User: The target is Acyl-CoA binding protein 3, isoform A, from Cyclorrhapha.

Target sequence: MVSFEEATELANKFTKKPTDAEFLEFYGLFKQATVGDVNIEKPGALALKDKAKYEAWSSNKGLSKEAAKEAYVKVYEKYAPKYA

Starting minibinder sequence: SMSFDQLVRIFLRVYNKLEKLISPKLHNAIIDAYFMIMFNGIGKKGGEEESKRKLRKLIKFLEKLLKEKQQ

Modelled complex:
């Protein structure tokens, strides 16, 4: 199992962009692993991209930073066969 | 010049030192900027070099900010 740091580096070397949904899986766990629980207000309804990012992040609320790092690595491992 | 992997490690080291010294709003902005730098270069011709350039700029900003916070 690669480390969290290794997974972030390796995801940058993907050969093509993940889908928006796949991006949000990475993004949400990355924010939880680095910042922790969501600590900003929910974006307004018209800010659709910001809302999606907020929801992806907030869905991981309660995971420790260490648990979120482990989950991020699992998401990397899930998508590496498709994109690496 | 540094490899992308080396720049990532430097970013994380400087960020970890700053984490307790900056506002939550700035903290969030820095992490979002980092993630978008990493992600937006994927699959683009010249994307890795552009990501390295942007990451070097972000690191330089963070180092300046850290110096200011430590006096």
């Amino acid at each position: 199992m690669v480390s969290f740091e290794e997974a972030t580096e390796l995801a940058n070397k993907f050969t093509k962009k993940p889908t928006d949904a796949e991006f949000l899986e990475f993004y949400g766990l990355f924010k939880q692993a680095t910042v922790g629980d969501v600590n900003i207000e929910k974006p307004g309804a018209l800010a659709l991209k910001d809302k999606a990012k907020y929801e992806a992040w907030s869905s991981n609320k309660g995971l420790s930073k260490e648990a979120a790092k482990e989950a991020y690595v699992k998401v990397y491992e899930k998508y590496a066969p498709k994109y690496a | 010049s540094m490899s992308f992997d080396q720049l990532v490690r430097i970013f994380l080291r400087v960020y970890n030192k700053l984490e307790k010294l900056i506002s939550p709003k700035l903290h969030n902005a820095i992490i979002d900027a980092y993630f978008m730098i990493m992600f937006n270069g994927i699959g683009k011709k010249g994307g890795e070099e552009e990501s390295k350039r942007k990451l070097r700029k972000l690191i330089k900003f963070l180092e300046k900010l850290l110096k200011e916070k430590q006096q």

Model: All structures and effects of edits described here are inferred from computational predictions, not measured.

User: What does Phe35→Arg do in the binder's second helix?

Model: It is predicted to destabilize the complex severely. Phe35 sits among the target's Phe23, Phe26, Tyr27 and Phe30, and with arginine the binder can no longer be placed reliably. This aromatic patch probably cannot accommodate a buried charge. The starting sequence remains the working design.

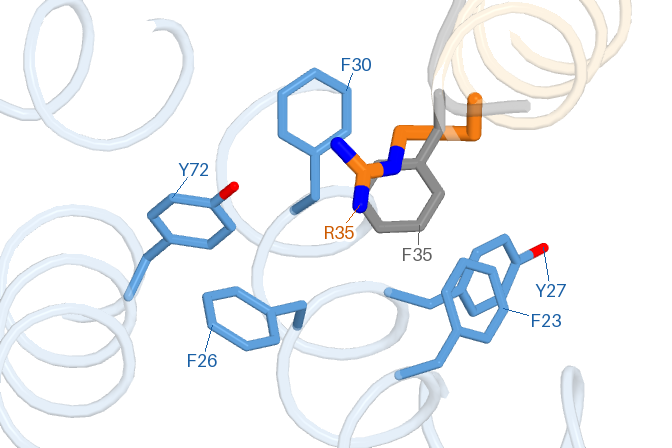
Phe35→Arg, with the old side chain gray, the new one orange, and target Phe23, Phe26, Tyr27 and Phe30 blue. Throughout, dashed lines are the polar contacts of just the one model drawn; the text follows the consensus of the predictions, so the two can differ.

User: What about Asn28→Tyr, on the same helix?

Model: This variant is expected to be a far weaker binder, so Asn28 stays. The asparagine hydrogen-bonds to target Lys31 and Asn39 and lies against Trp57. Tyrosine leaves the binding arrangement uncertain, plausibly because its ring is too large for a site that suits a small amide.

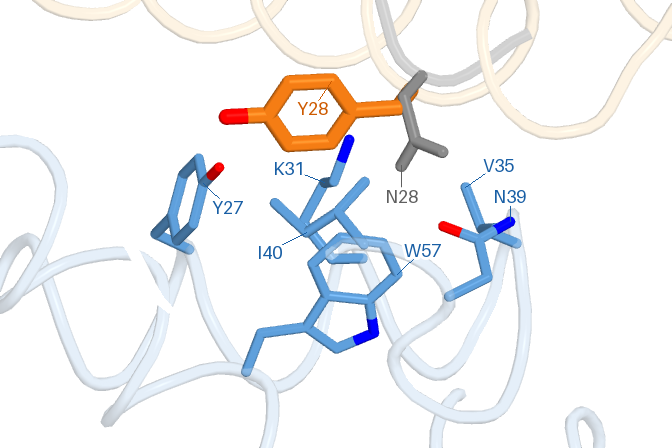
Asn28→Tyr, with target Lys31, Asn39 and Trp57.

User: And Phe4→Leu, in the first helix?

Model: The edit is predicted to be advantageous and enters the working design. Both side chains touch target Asn12. Elsewhere, binder Tyr34 gains a hydrogen bond to target Thr8, and binder Phe39 and Ile42 reach target Phe26 and Ala11, respectively. Binder Asp5 loses its salt bridge to target Lys13, and Phe39 its contact with target Lys17. The smaller leucine may let the helices settle more comfortably.

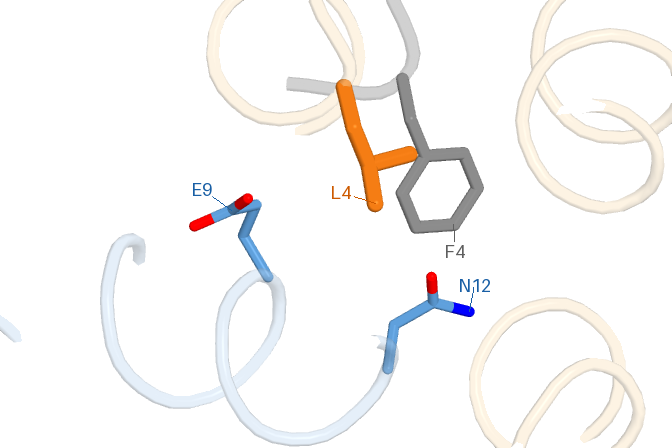
Phe4→Leu, with target Glu9 and Asn12.

User: How does Asp5→Lys fare next door?

Model: It is predicted to stabilize the complex greatly and is carried forward with Leu4. Either residue lies against target Glu9, while binder Ile31 loses contact with target Lys31. No new salt bridge appears, so the likely benefit is replacing a negative charge with a positive one beside an acidic part of the target.

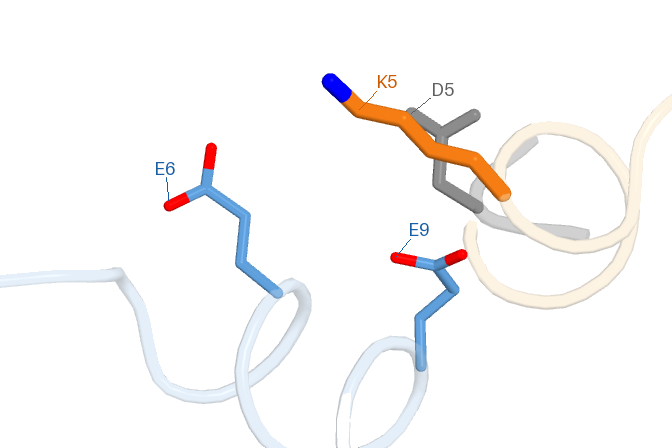
Asp5→Lys, with target Glu6 and Glu9.

User: What happens with Leu4→Tyr?

Model: A much weaker binder is expected, and Leu4 is retained. Tyrosine touches target Glu9 and Asn12 just as leucine now does, and binder Ile31 and Met38 even gain contacts, so the contacts alone do not explain the drop. Since leucine also outperforms phenylalanine, this position may disfavor aromatic bulk.

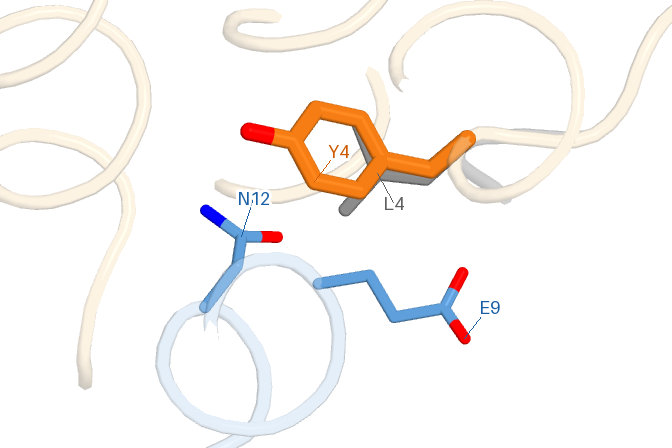
Leu4→Tyr, with target Glu9 and Asn12.

User: What does Asn40→Asp do in the second helix?

Model: It is predicted to be tolerated, without a clear gain, and is not kept. Asparagine only grazes target Lys17, whereas aspartate forms a salt bridge with it. An ion pair with this loop lysine may do little more than replace interactions with water.

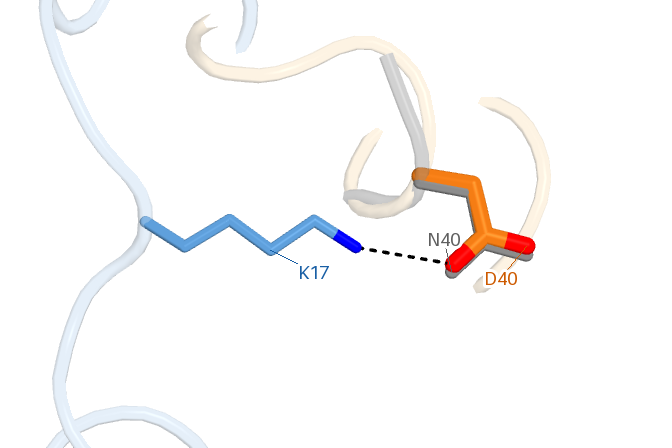
Asn40→Asp, with target Lys17.

User: And Asp32→Glu, midway along that helix?

Model: Predicted stability is about the same, so Asp32 stays. Glutamate preserves the hydrogen bond and packing with target Tyr27 and the salt bridge to Lys31, and adds a bridge to target Lys53. Either acid seems to satisfy this site, with no evident reward for the longer reach.

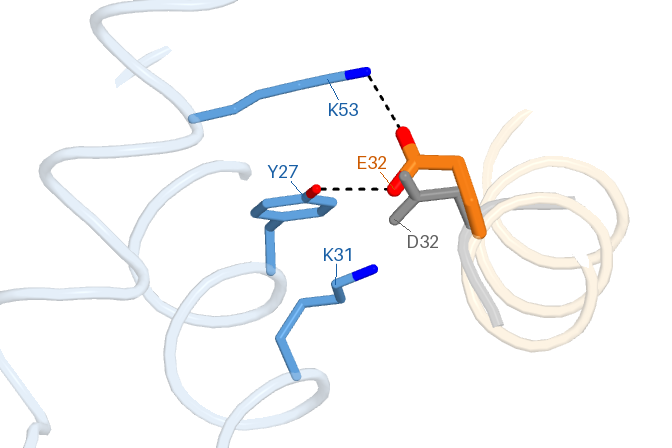
Acidic side chains of Asp32→Glu, with target Tyr27, Lys31 and Lys53.

User: What about Ile42→Leu, in the loop after the second helix?

Model: This edit is predicted to be damaging and is dropped. Isoleucine nestles against target Ala11, Asn12, Phe14, Lys16, Lys17 and Pro18; leucine keeps only Asn12, Phe14 and Pro18. Binder Phe39 also trades target Pro18 for Ala11. The two side chains are similarly hydrophobic, which suggests that shape matters here, with isoleucine's branch near the backbone fitting the target's loop better.

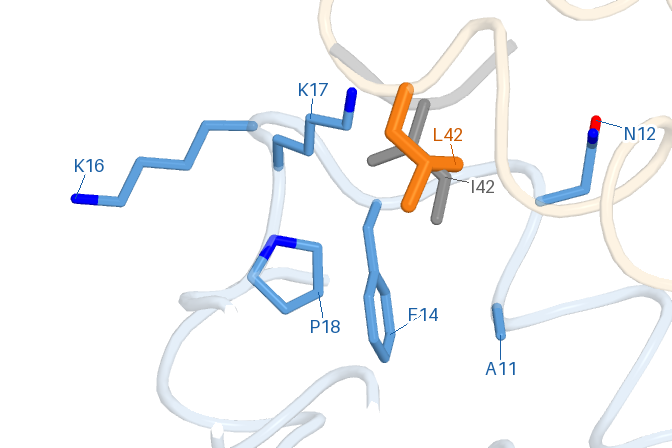
Ile42→Leu, with target Ala11, Asn12, Phe14, Lys16, Lys17 and Pro18.

User: How does Glu48→Leu fare in the third helix?

Model: The variant is expected to bind about as well as the working design, which stays unchanged. Glutamate's salt bridge to target Lys13 disappears, leucine merely brushes target Asn12, and binder Met38 loses its packing against that asparagine. The bridge therefore appears dispensable.

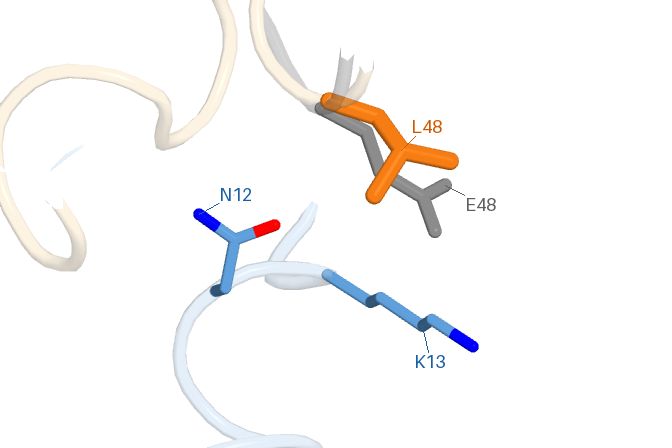
Glu48→Leu, with target Asn12 and Lys13.

User: What does Leu12→Phe do in the first helix?

Model: A stronger binder is expected, and Phe12 joins Leu4 and Lys5 in the working design. Leucine touches target Glu5, while phenylalanine also reaches the target's Phe4. Binder Val8 gains contact with target Glu5, and binder Tyr34 with target Thr8. The larger ring probably extends the nonpolar interface by meeting an aromatic partner.

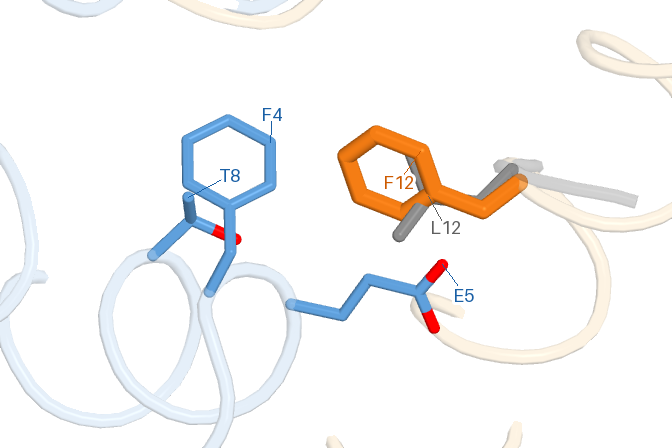
Leu12→Phe, with target Phe4, Glu5 and Thr8.

User: And Ser51→Gln, in the third helix?

Model: It is predicted to be highly damaging, so Ser51 stays. Serine hydrogen-bonds to target Asn12, which glutamine hardly contacts. The backbone of binder Met38 also loses its hydrogen bond to that asparagine, and the packing just gained by binder Val8 and Tyr34 disappears. Glutamine is probably too long for this closely fitted polar site.

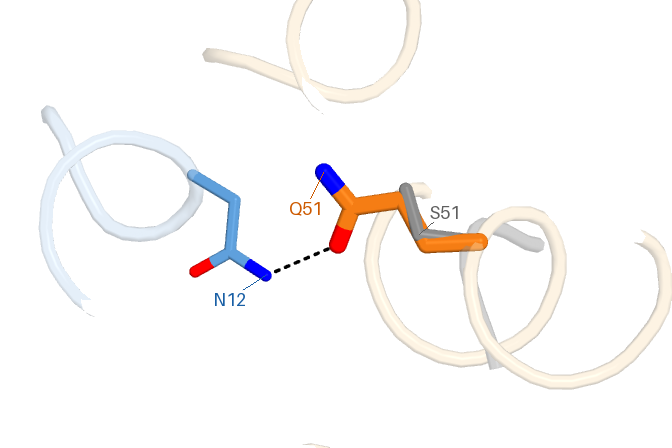
Ser51→Gln, with target Asn12.

User: What about His27→Phe, early in the second helix?

Model: The predicted effect is neutral, and the edit is not adopted. Both rings rest against target Val35, although binder Tyr15 loses its hydrogen bond to the backbone of target Thr34. Making this ring more hydrophobic seems to offer no net benefit.

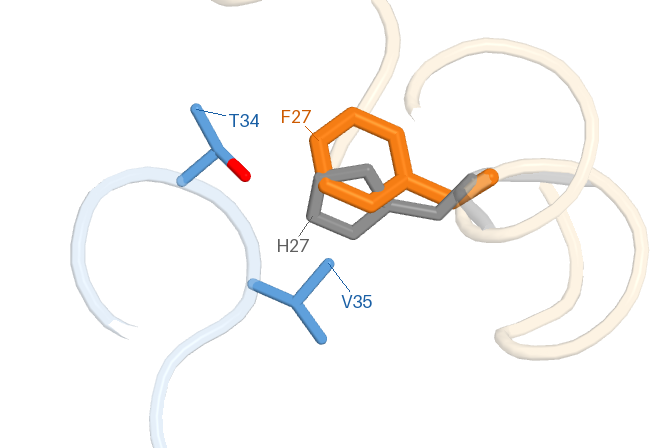
His27→Phe, with target Thr34 and Val35.

User: How does Phe39→Gln fare at the other end of that helix?

Model: Glutamine is predicted to be tolerated, though the working design keeps Phe39. The ring touches target Lys17, Pro18 and Phe23; glutamine retains only Phe23, while binder Met38 gains contact with target Glu9. The ring's contacts with the target loop apparently contribute little, or their loss is offset.

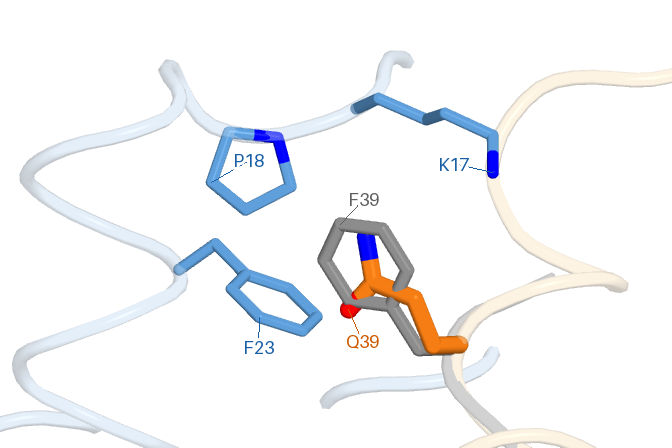
Phe39→Gln, with target Lys17, Pro18 and Phe23.

User: What happens with Ile31→Ala, also in the second helix?

Model: It is predicted neither to stabilize nor to destabilize the complex appreciably, so Ile31 remains. Isoleucine lies against target Phe30, Thr34 and Val35, which alanine scarcely reaches. New hydrogen bonds involving backbone atoms link binder His27 to target Thr34 and binder Asn28 to target Lys31, perhaps compensating for the lost packing.

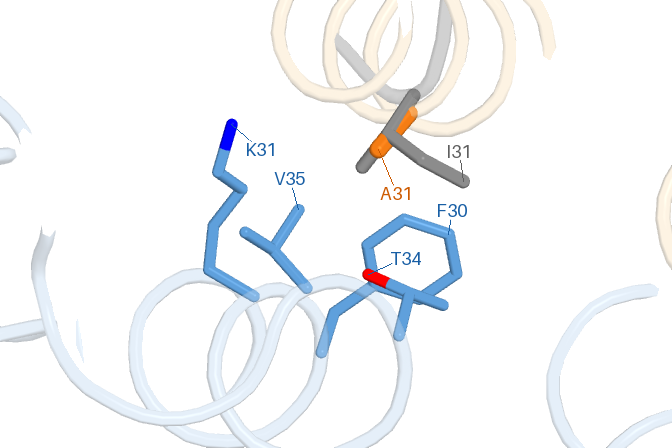
Ile31→Ala, with target Phe30, Lys31, Thr34 and Val35.

User: And Tyr15→Ser, in the first helix?

Model: Expected binding is essentially unchanged, and the edit is left out. Tyrosine hydrogen-bonds to the backbone of target Thr34, whereas serine makes no lasting contact. Binder Asn28 loses contact with target Val35, and binder Lys5 gains a salt bridge to target Glu6. The tyrosine's hydrogen bond seems optional.

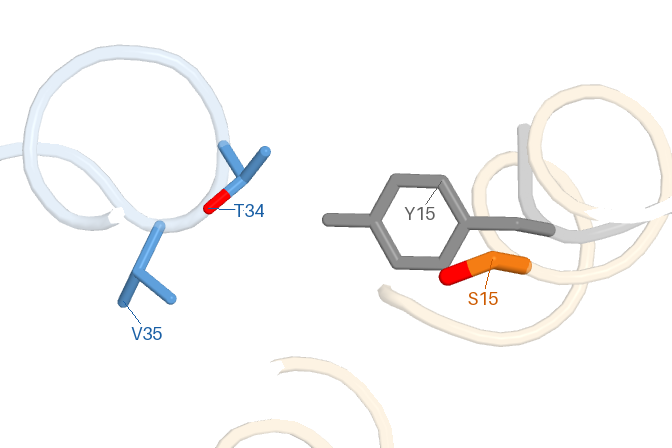
Tyr15→Ser, with target Thr34 and Val35.

User: What does Phe39→Met do?

Model: This too is predicted to be tolerated without improving the working design. Methionine keeps target Pro18 and Phe23 but loses Lys17, and binder Met38 again reaches target Glu9. Together with the glutamine variant, this suggests that position 39 does not need an aromatic ring.

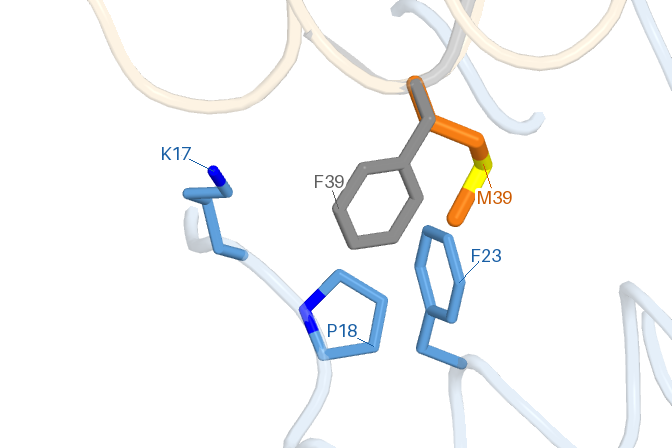
Phe39→Met, with target Lys17, Pro18 and Phe23.

User: Which design comes out best overall?

Model: The one carrying Phe4→Leu, Asp5→Lys and Leu12→Phe. It is expected to be a far stronger binder than the start, and its interface is predicted with confidence.

Final sequence: SMSLKQLVRIFFRVYNKLEKLISPKLHNAIIDAYFMIMFNGIGKKGGEEESKRKLRKLIKFLEKLLKEKQQ

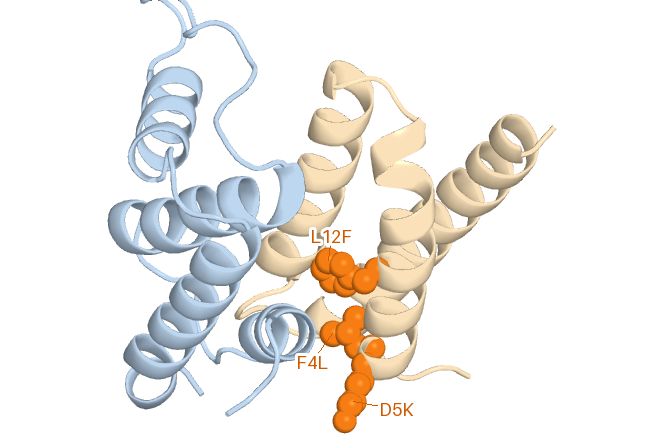
The whole final complex, with the target pale blue, the binder pale orange, and the side chains that differ from the start as orange spheres.

User: What does this target want from a binder?

Model: The predictions favor an interface carried by an aromatic Phe35 among target Phe23, Phe26, Tyr27 and Phe30, and by Ile42 against the target loop from Phe14 to Pro18. They also favor compact hydrogen-bonding residues: Asn28 facing target Lys31 and Asn39, and Ser51 facing target Asn12. Each preference rests on a single replacement, with arginine at 35, tyrosine at 28, glutamine at 51 and, less severely, leucine at 42 being the ones to avoid.

On the binder's first helix, they favor leucine over an aromatic ring at 4, lysine over aspartate at 5 beside target Glu9, and phenylalanine at 12 to reach the target's Phe4. Either acid serves at 32, and binder positions 15, 27, 31, 39, 40 and 48 accept the individual edits tried. Extra salt bridges to target Lys17 or Lys53 bring no predicted gain, so fitting the size and charge of the first helix to the target looks more rewarding than adding ion pairs.